# Designing a minibinder against a Brevibacillus serine protease

The target is a serine protease from Brevibacillus.

Target sequence: MNKQADKQTIEALKVLQNQSVIQSADYWIHNAYEGGVVRGDLVAFLIQNMAKKLTATVPSPEPPEKPKPEPIPEPKPAKQPKPWSEIEKLAKAASVHIDIGFGGTGVLLKGGLLLTAKHVSKGRVSFRAKTYSRDWLDATLVAEHPGIGKDAVDLALYKIERPSAKLPFLPLSADPLVSGQKLVTVEAEYTDWIVRTGELCQLSTKMQPWEFDCSVPVENGNSGGAAVNEYGELVGIFVNITSVGIQRGSVRESVPGGEAINLQHQAVSEWLAKWL

Starting binder sequence: MSRITISVEVREPDPRLLEVIIRVRRADGDDDDASGADVRELIRAMARFLRADNPGHRIDLTVIDSRPA

All structures and outcomes here are computed predictions, plausible but unverified by measurement.

## Arginines of the second and third strands

Round 1 makes the replacements D53Y, D60A and R67E in the starting binder, our first working design. Helix residue D53 has no steady target contact. On the third strand, D60 rests against target R248, while R67 hydrogen-bonds to target N220 and pairs its backbone with target I241. The predicted affinity trails the working design's by far. No reliable binding mode emerges, and the three replacements cannot be told apart.

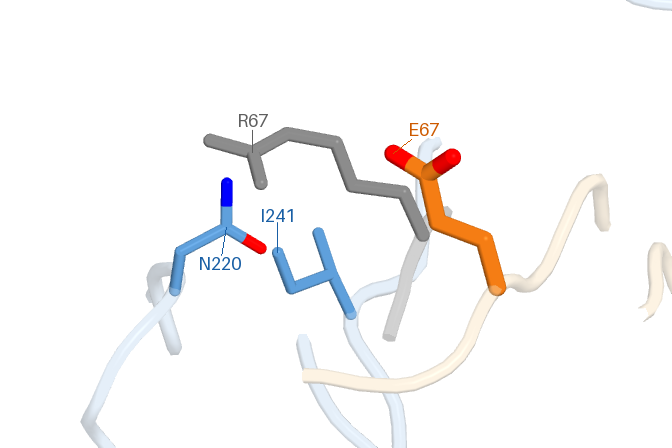
R67E near target N220 and I241, with the old side chain gray, the new one orange and target residues blue. Each close-up shows one of several predicted models, with close polar atoms joined by dashes; the text follows the consensus of the predictions, so the two can differ.

Round 2 combines R25P, D53H and R67E. R25, on the second strand, forms a salt bridge with target E211 and lies against target M207 and Q208. The set is predicted to underperform the working design badly. Again the model cannot place the binder with confidence. Proline suits strands poorly, and losing both arginines may compound the harm.

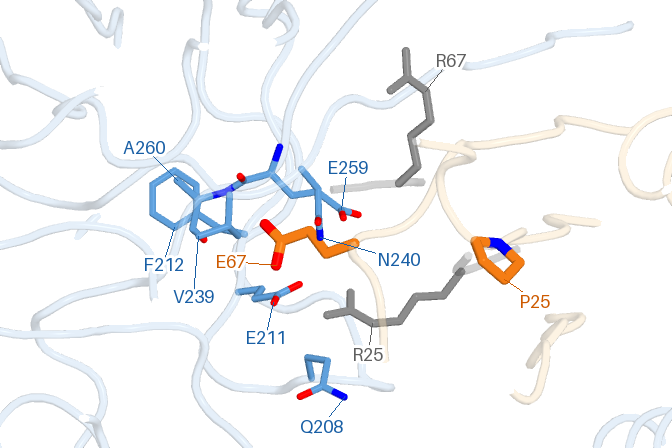
R25P and R67E, laid onto the earlier pose, with target residues including Q208, E211, N240 and E259.

Round 3 changes only the arginine that pairs with target E211, through R25T. The mutant is classed as strongly affinity-reducing in the prediction, and its placement is uncertain. Threonine suits strands, so the likely cause is the loss of arginine's reach and positive charge. The starting binder remains the working design.

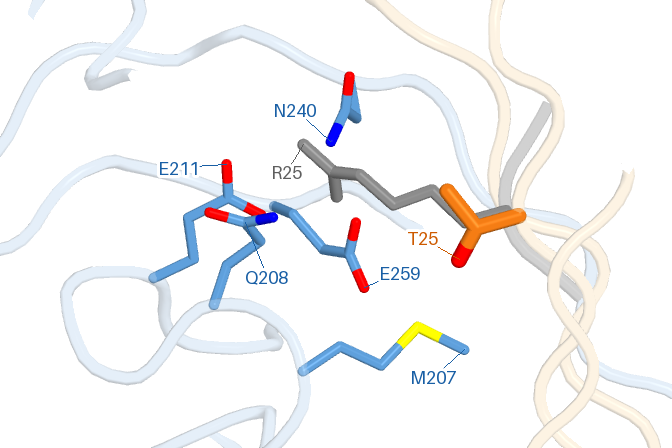
R25T, laid onto the earlier pose, near target M207, Q208 and E211.

## The third strand and its neighbors

Round 4 introduces S2L, D60N and V63T. S2 lies in a loop off the interface, D60 touches target R248, and V63 pairs its backbone with target G245. The set is predicted to be favorable for binding and becomes the working design. L2 stays clear of the target, N60 still touches R248, and binder R23 loses a hydrogen bond to target Q202. T63 keeps the pairing and adds a hydrogen bond to the G245 backbone. A hydroxyl on a valine-shaped side chain plausibly helps, though its contribution is not isolated.

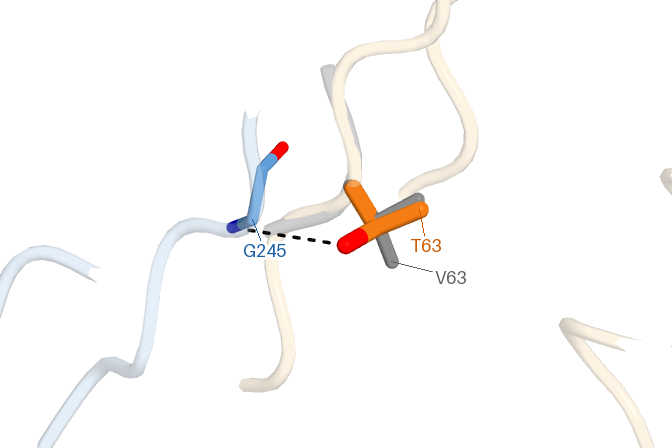
V63T beside target G245.

Round 5 applies R25I, I64N and R67L. Both arginines make the contacts already described, and I64 sits against target T242 and V244. The predicted outcome for binding is a steep decline, with no dependable complex. Losing R25 could suffice, as round 3 suggests.

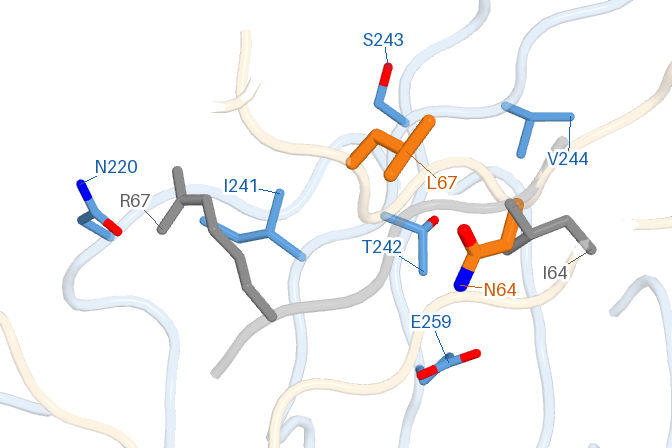
R67L and I64N, laid onto the earlier pose, near target N220, I241, T242 and V244.

Round 6 tries R23Y, R25S, T63H and P68L. R23 forms salt bridges with target D213 and E259, and R25 with target E211. T63 bonds to target G245, and P68 leans on target H119. Computed affinity falls far below the working design's, and the binder finds no convincing position. Removing both arginines probably leaves this acidic patch without partners.

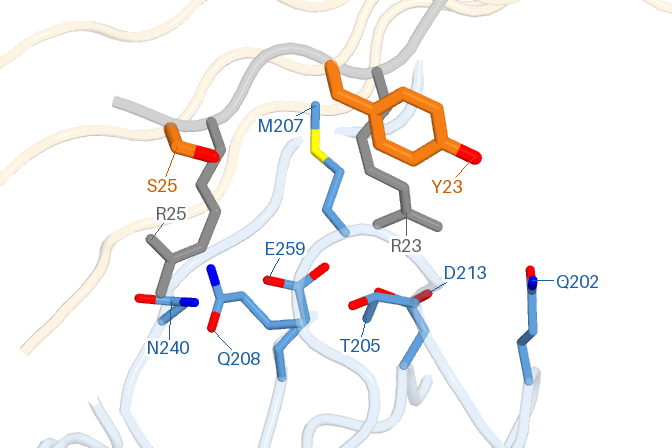
R23Y and R25S, laid onto the earlier pose, with target residues including Q208, D213 and E259.

Round 7 brings E9D, T62M, P68A and A69F. E9 grazes target K206, T62 hydrogen-bonds to target R248, and P68 meets target H119. The terminal A69 bonds through its backbone to target G221, S223 and V239. This set underperforms the working design in the model. D9 loses touch, M62 trades its hydrogen bond for contact with target V244, and A68 leaves H119 but bonds to target N240. F69 touches a broad surface, including target V218 and F238, yet loses the terminal hydrogen bonds. Its bulk may keep the backbone from seating.

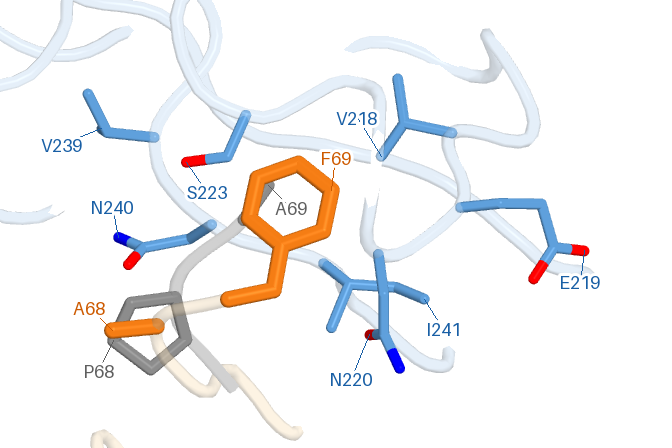
A69F and P68A, with target residues including V218, S223, V239 and N240.

Round 8 tests N60A, shortening the side chain that touches target R248. The mutant is predicted to be affinity-reducing. A60 only brushes target Q247, and binder L61 and T62 lose their hydrogen bonds to R248. New contacts elsewhere, including bonds from binder E9 to target T205, apparently do not compensate. N60 probably steadies this end of the strand, and the round 4 design stands.

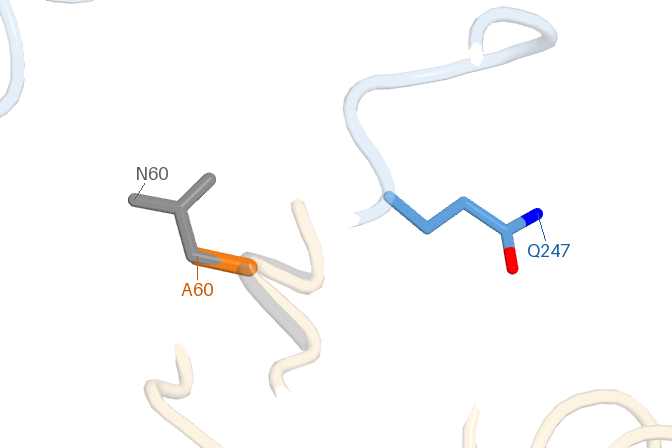
N60A near target Q247, with the old binder laid onto the new pose.

## The first strand and position 64

Round 9 makes the replacement S7L, where the serine lies against target M207. It is computed to be favorable for binding and enters the working design. L7 keeps that contact, and binder R23 gains a hydrogen bond to the backbone of target T205. Leucine likely offers methionine a better nonpolar partner than serine does.

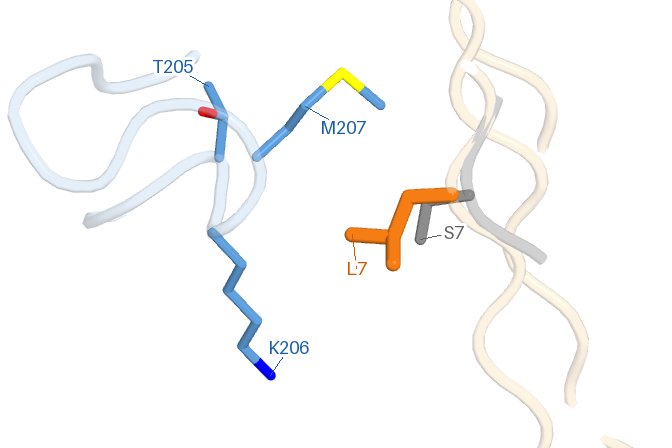
S7L beside target T205, K206 and M207.

Round 10 makes a single change, I64F, at the residue touching target T242 and V244. The modelled outcome is a decline in binding, so I64 stays. F64 keeps V244 but exchanges T242 for target D213. Binder R25 gains a salt bridge with target E259, while binder R23 and S66 lose hydrogen bonds to target T205 and N240, respectively. The ring may unsettle its neighbors, though these mixed changes give no clear explanation.

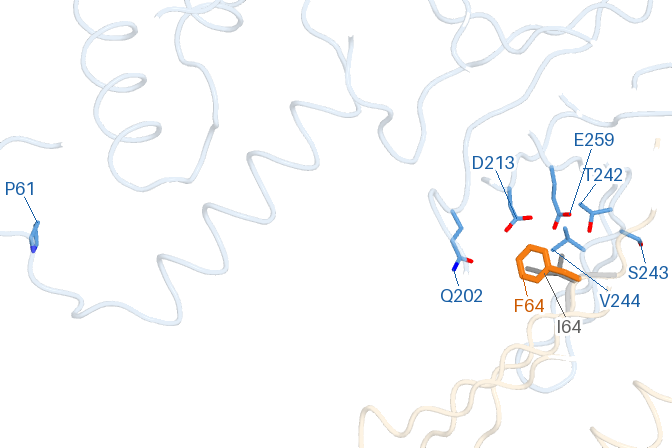
I64F, with target residues including D213, T242 and V244.

Round 11 combines T5R, I6L, A37R and I64F. T5 contacts target M207, I6 just reaches it, helix residue A37 is off the interface, and I64 meets target T242 and V244. The predicted affinity exceeds the working design's, and all four replacements carry forward. R5, L6 and R37 largely repeat the old contact pattern. F64 now touches target D213, T242 and V244 together, and binder R23 keeps its bond to target T205. Since I64F alone fares worse, its companions appear to matter, but the contacts do not reveal which.

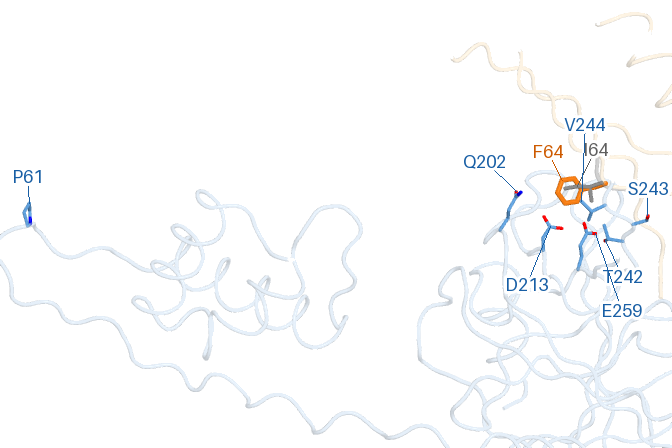
I64F in the combined variant, with target residues including D213, T242 and V244.

## The flanks of the binder's sheet

Round 12 introduces E9P, N60L and L61F. E9 now forms a salt bridge with target K206, N60 touches target R248, and L61 nestles against target Q247, with backbone bonds to Q247 and R248. The set is expected to underperform the working design by a wide margin. The binder shifts, and P9 loses the salt bridge. L60 still meets R248, but F61 retains only the backbone pairing with Q247. Proline in a strand and extra bulk at 61 are both plausible causes.

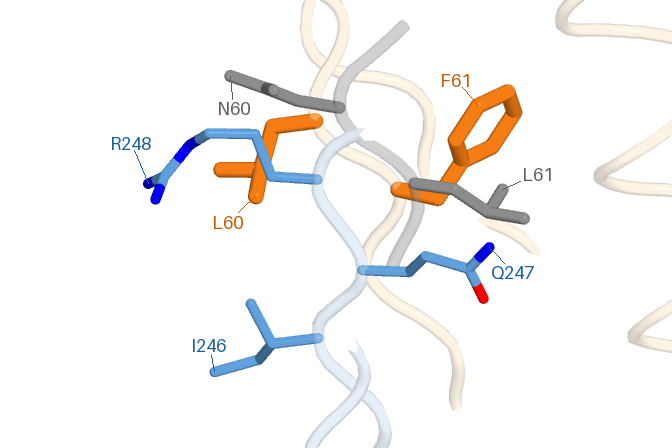
L61F and N60L beside target I246, Q247 and R248.

Round 13 applies L7V, R23E, L61M and T62D. L7 covers target K206 and M207, R23 pairs with target D213 and E259, and L61 and T62 hold target Q247 and R248. The prediction classes this mutant as severely affinity-reducing, with no trustworthy arrangement of the complex. E23 would face two acids, making repulsion a likely contributor.

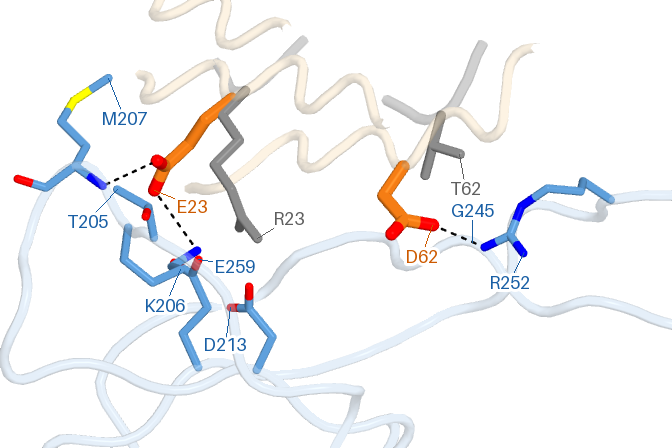
R23E and T62D, with target residues including D213, G245, R252 and E259.

Round 14 tests R58E, a third-strand position without steady target contact. It is predicted to be roughly neutral for binding and is not kept. E58 merely skims target G249, probably too peripheral for its charge to matter.

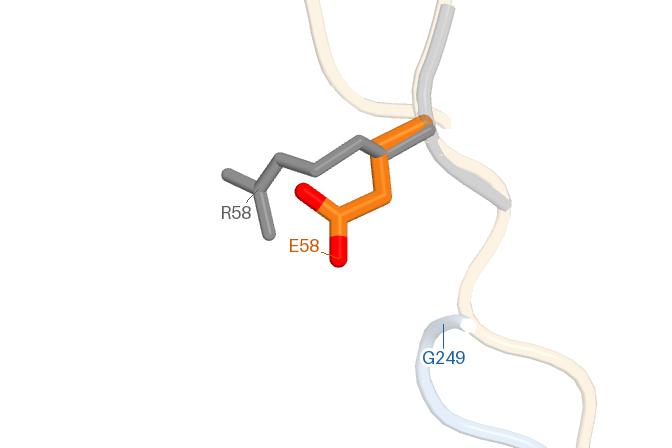
R58E near target G249, with the old binder laid onto the new pose.

Round 15 makes the change R11E, at a first-strand residue that also lacks a steady partner. The computed outcome for binding is essentially no change, and R11 stays. E11 likewise remains clear of the target, which likely explains the tolerance.

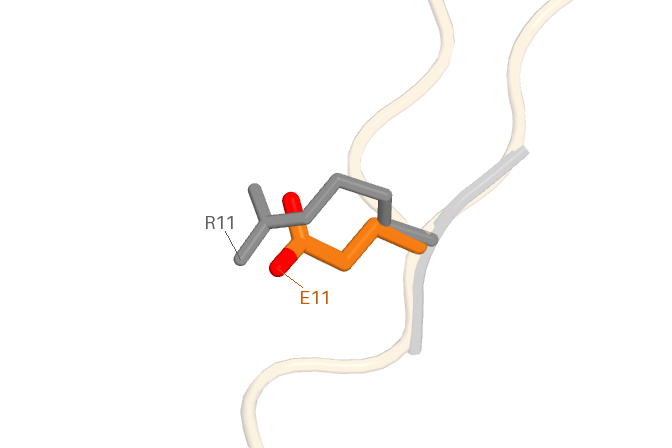
R11E, with no target residue close enough to be drawn.

Round 16 combines R23I, L61Y and D65R. R23 engages target D213 and E259, while L61 and D65 pair their backbones with target Q247 and S243, respectively. Predicted affinity lags far behind the working design's, and the binding mode is unresolved. Losing R23 is again a reasonable suspect, but so is altering L61.

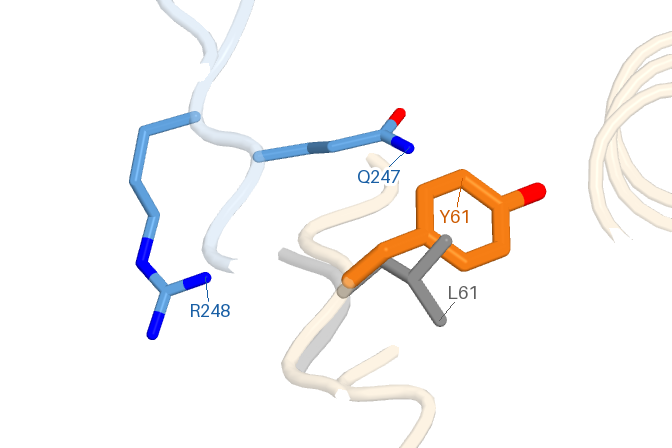
L61Y, laid onto the earlier pose, beside target Q247 and R248.

Round 17 tries R5N, E9D and D28T. R5 lies against target M207, E9 pairs with target K206, and loop residue D28 lightly touches target H119. The set is predicted to underperform the working design. N5 and D9 preserve their contacts, and T28 loses only a marginal one, so the contacts leave the decline unexplained.

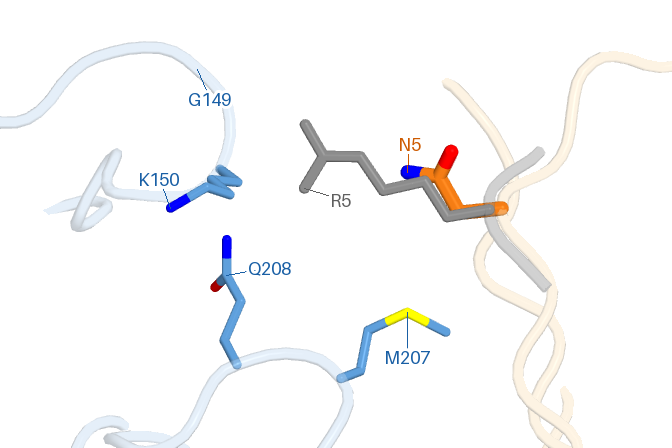
R5N near target G149, K150, M207 and Q208.

## What this target wants from a binder

The best design is that of round 11, predicted to bind far better than the start through a confidently modelled interface. It carries S2L, T5R, I6L, S7L, A37R, D60N, V63T and I64F.

Final binder sequence: MLRIRLLVEVREPDPRLLEVIIRVRRADGDDDDASGRDVRELIRAMARFLRADNPGHRINLTTFDSRPA

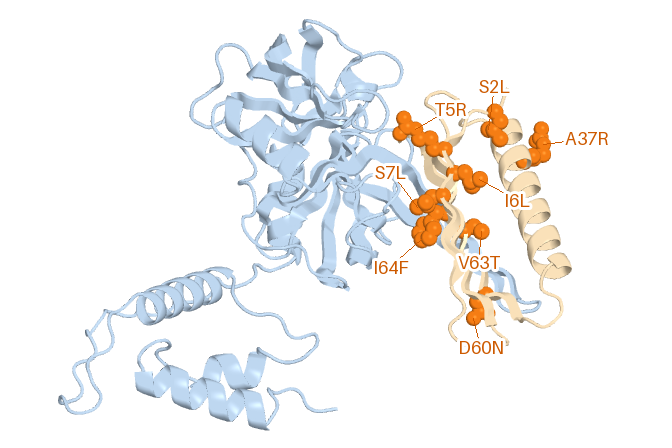
The final complex, with the target pale blue, the binder pale orange and side chains that differ from the start as orange spheres.

The predictions favor a binder strand that pairs with the target's backbone, joining binder positions 61, 63, 65 and 67 to target Q247, G245, S243 and I241. A small residue at 69 appears to let the terminal backbone bond to target G221, S223 and V239. Along this strand they favor asparagine over alanine at 60, near target R248. Leucine at 61, threonines at 62 and 63, and arginine at 67 also belong to the best design, although none is tested alone.

On the neighboring strands, the predictions favor arginines at 23 and 25 facing target E211, D213 and E259, with direct evidence for R25, and nonpolar leucine at 7 against target M207. Phenylalanine at 64 is favored only alongside its round 11 companions.

Charge reversal at the peripheral positions 11 and 58 is predicted to matter little. The modelled results argue against removing the interface arginines and, less directly, against prolines in the first two strands or large aromatic side chains at 61 and 69.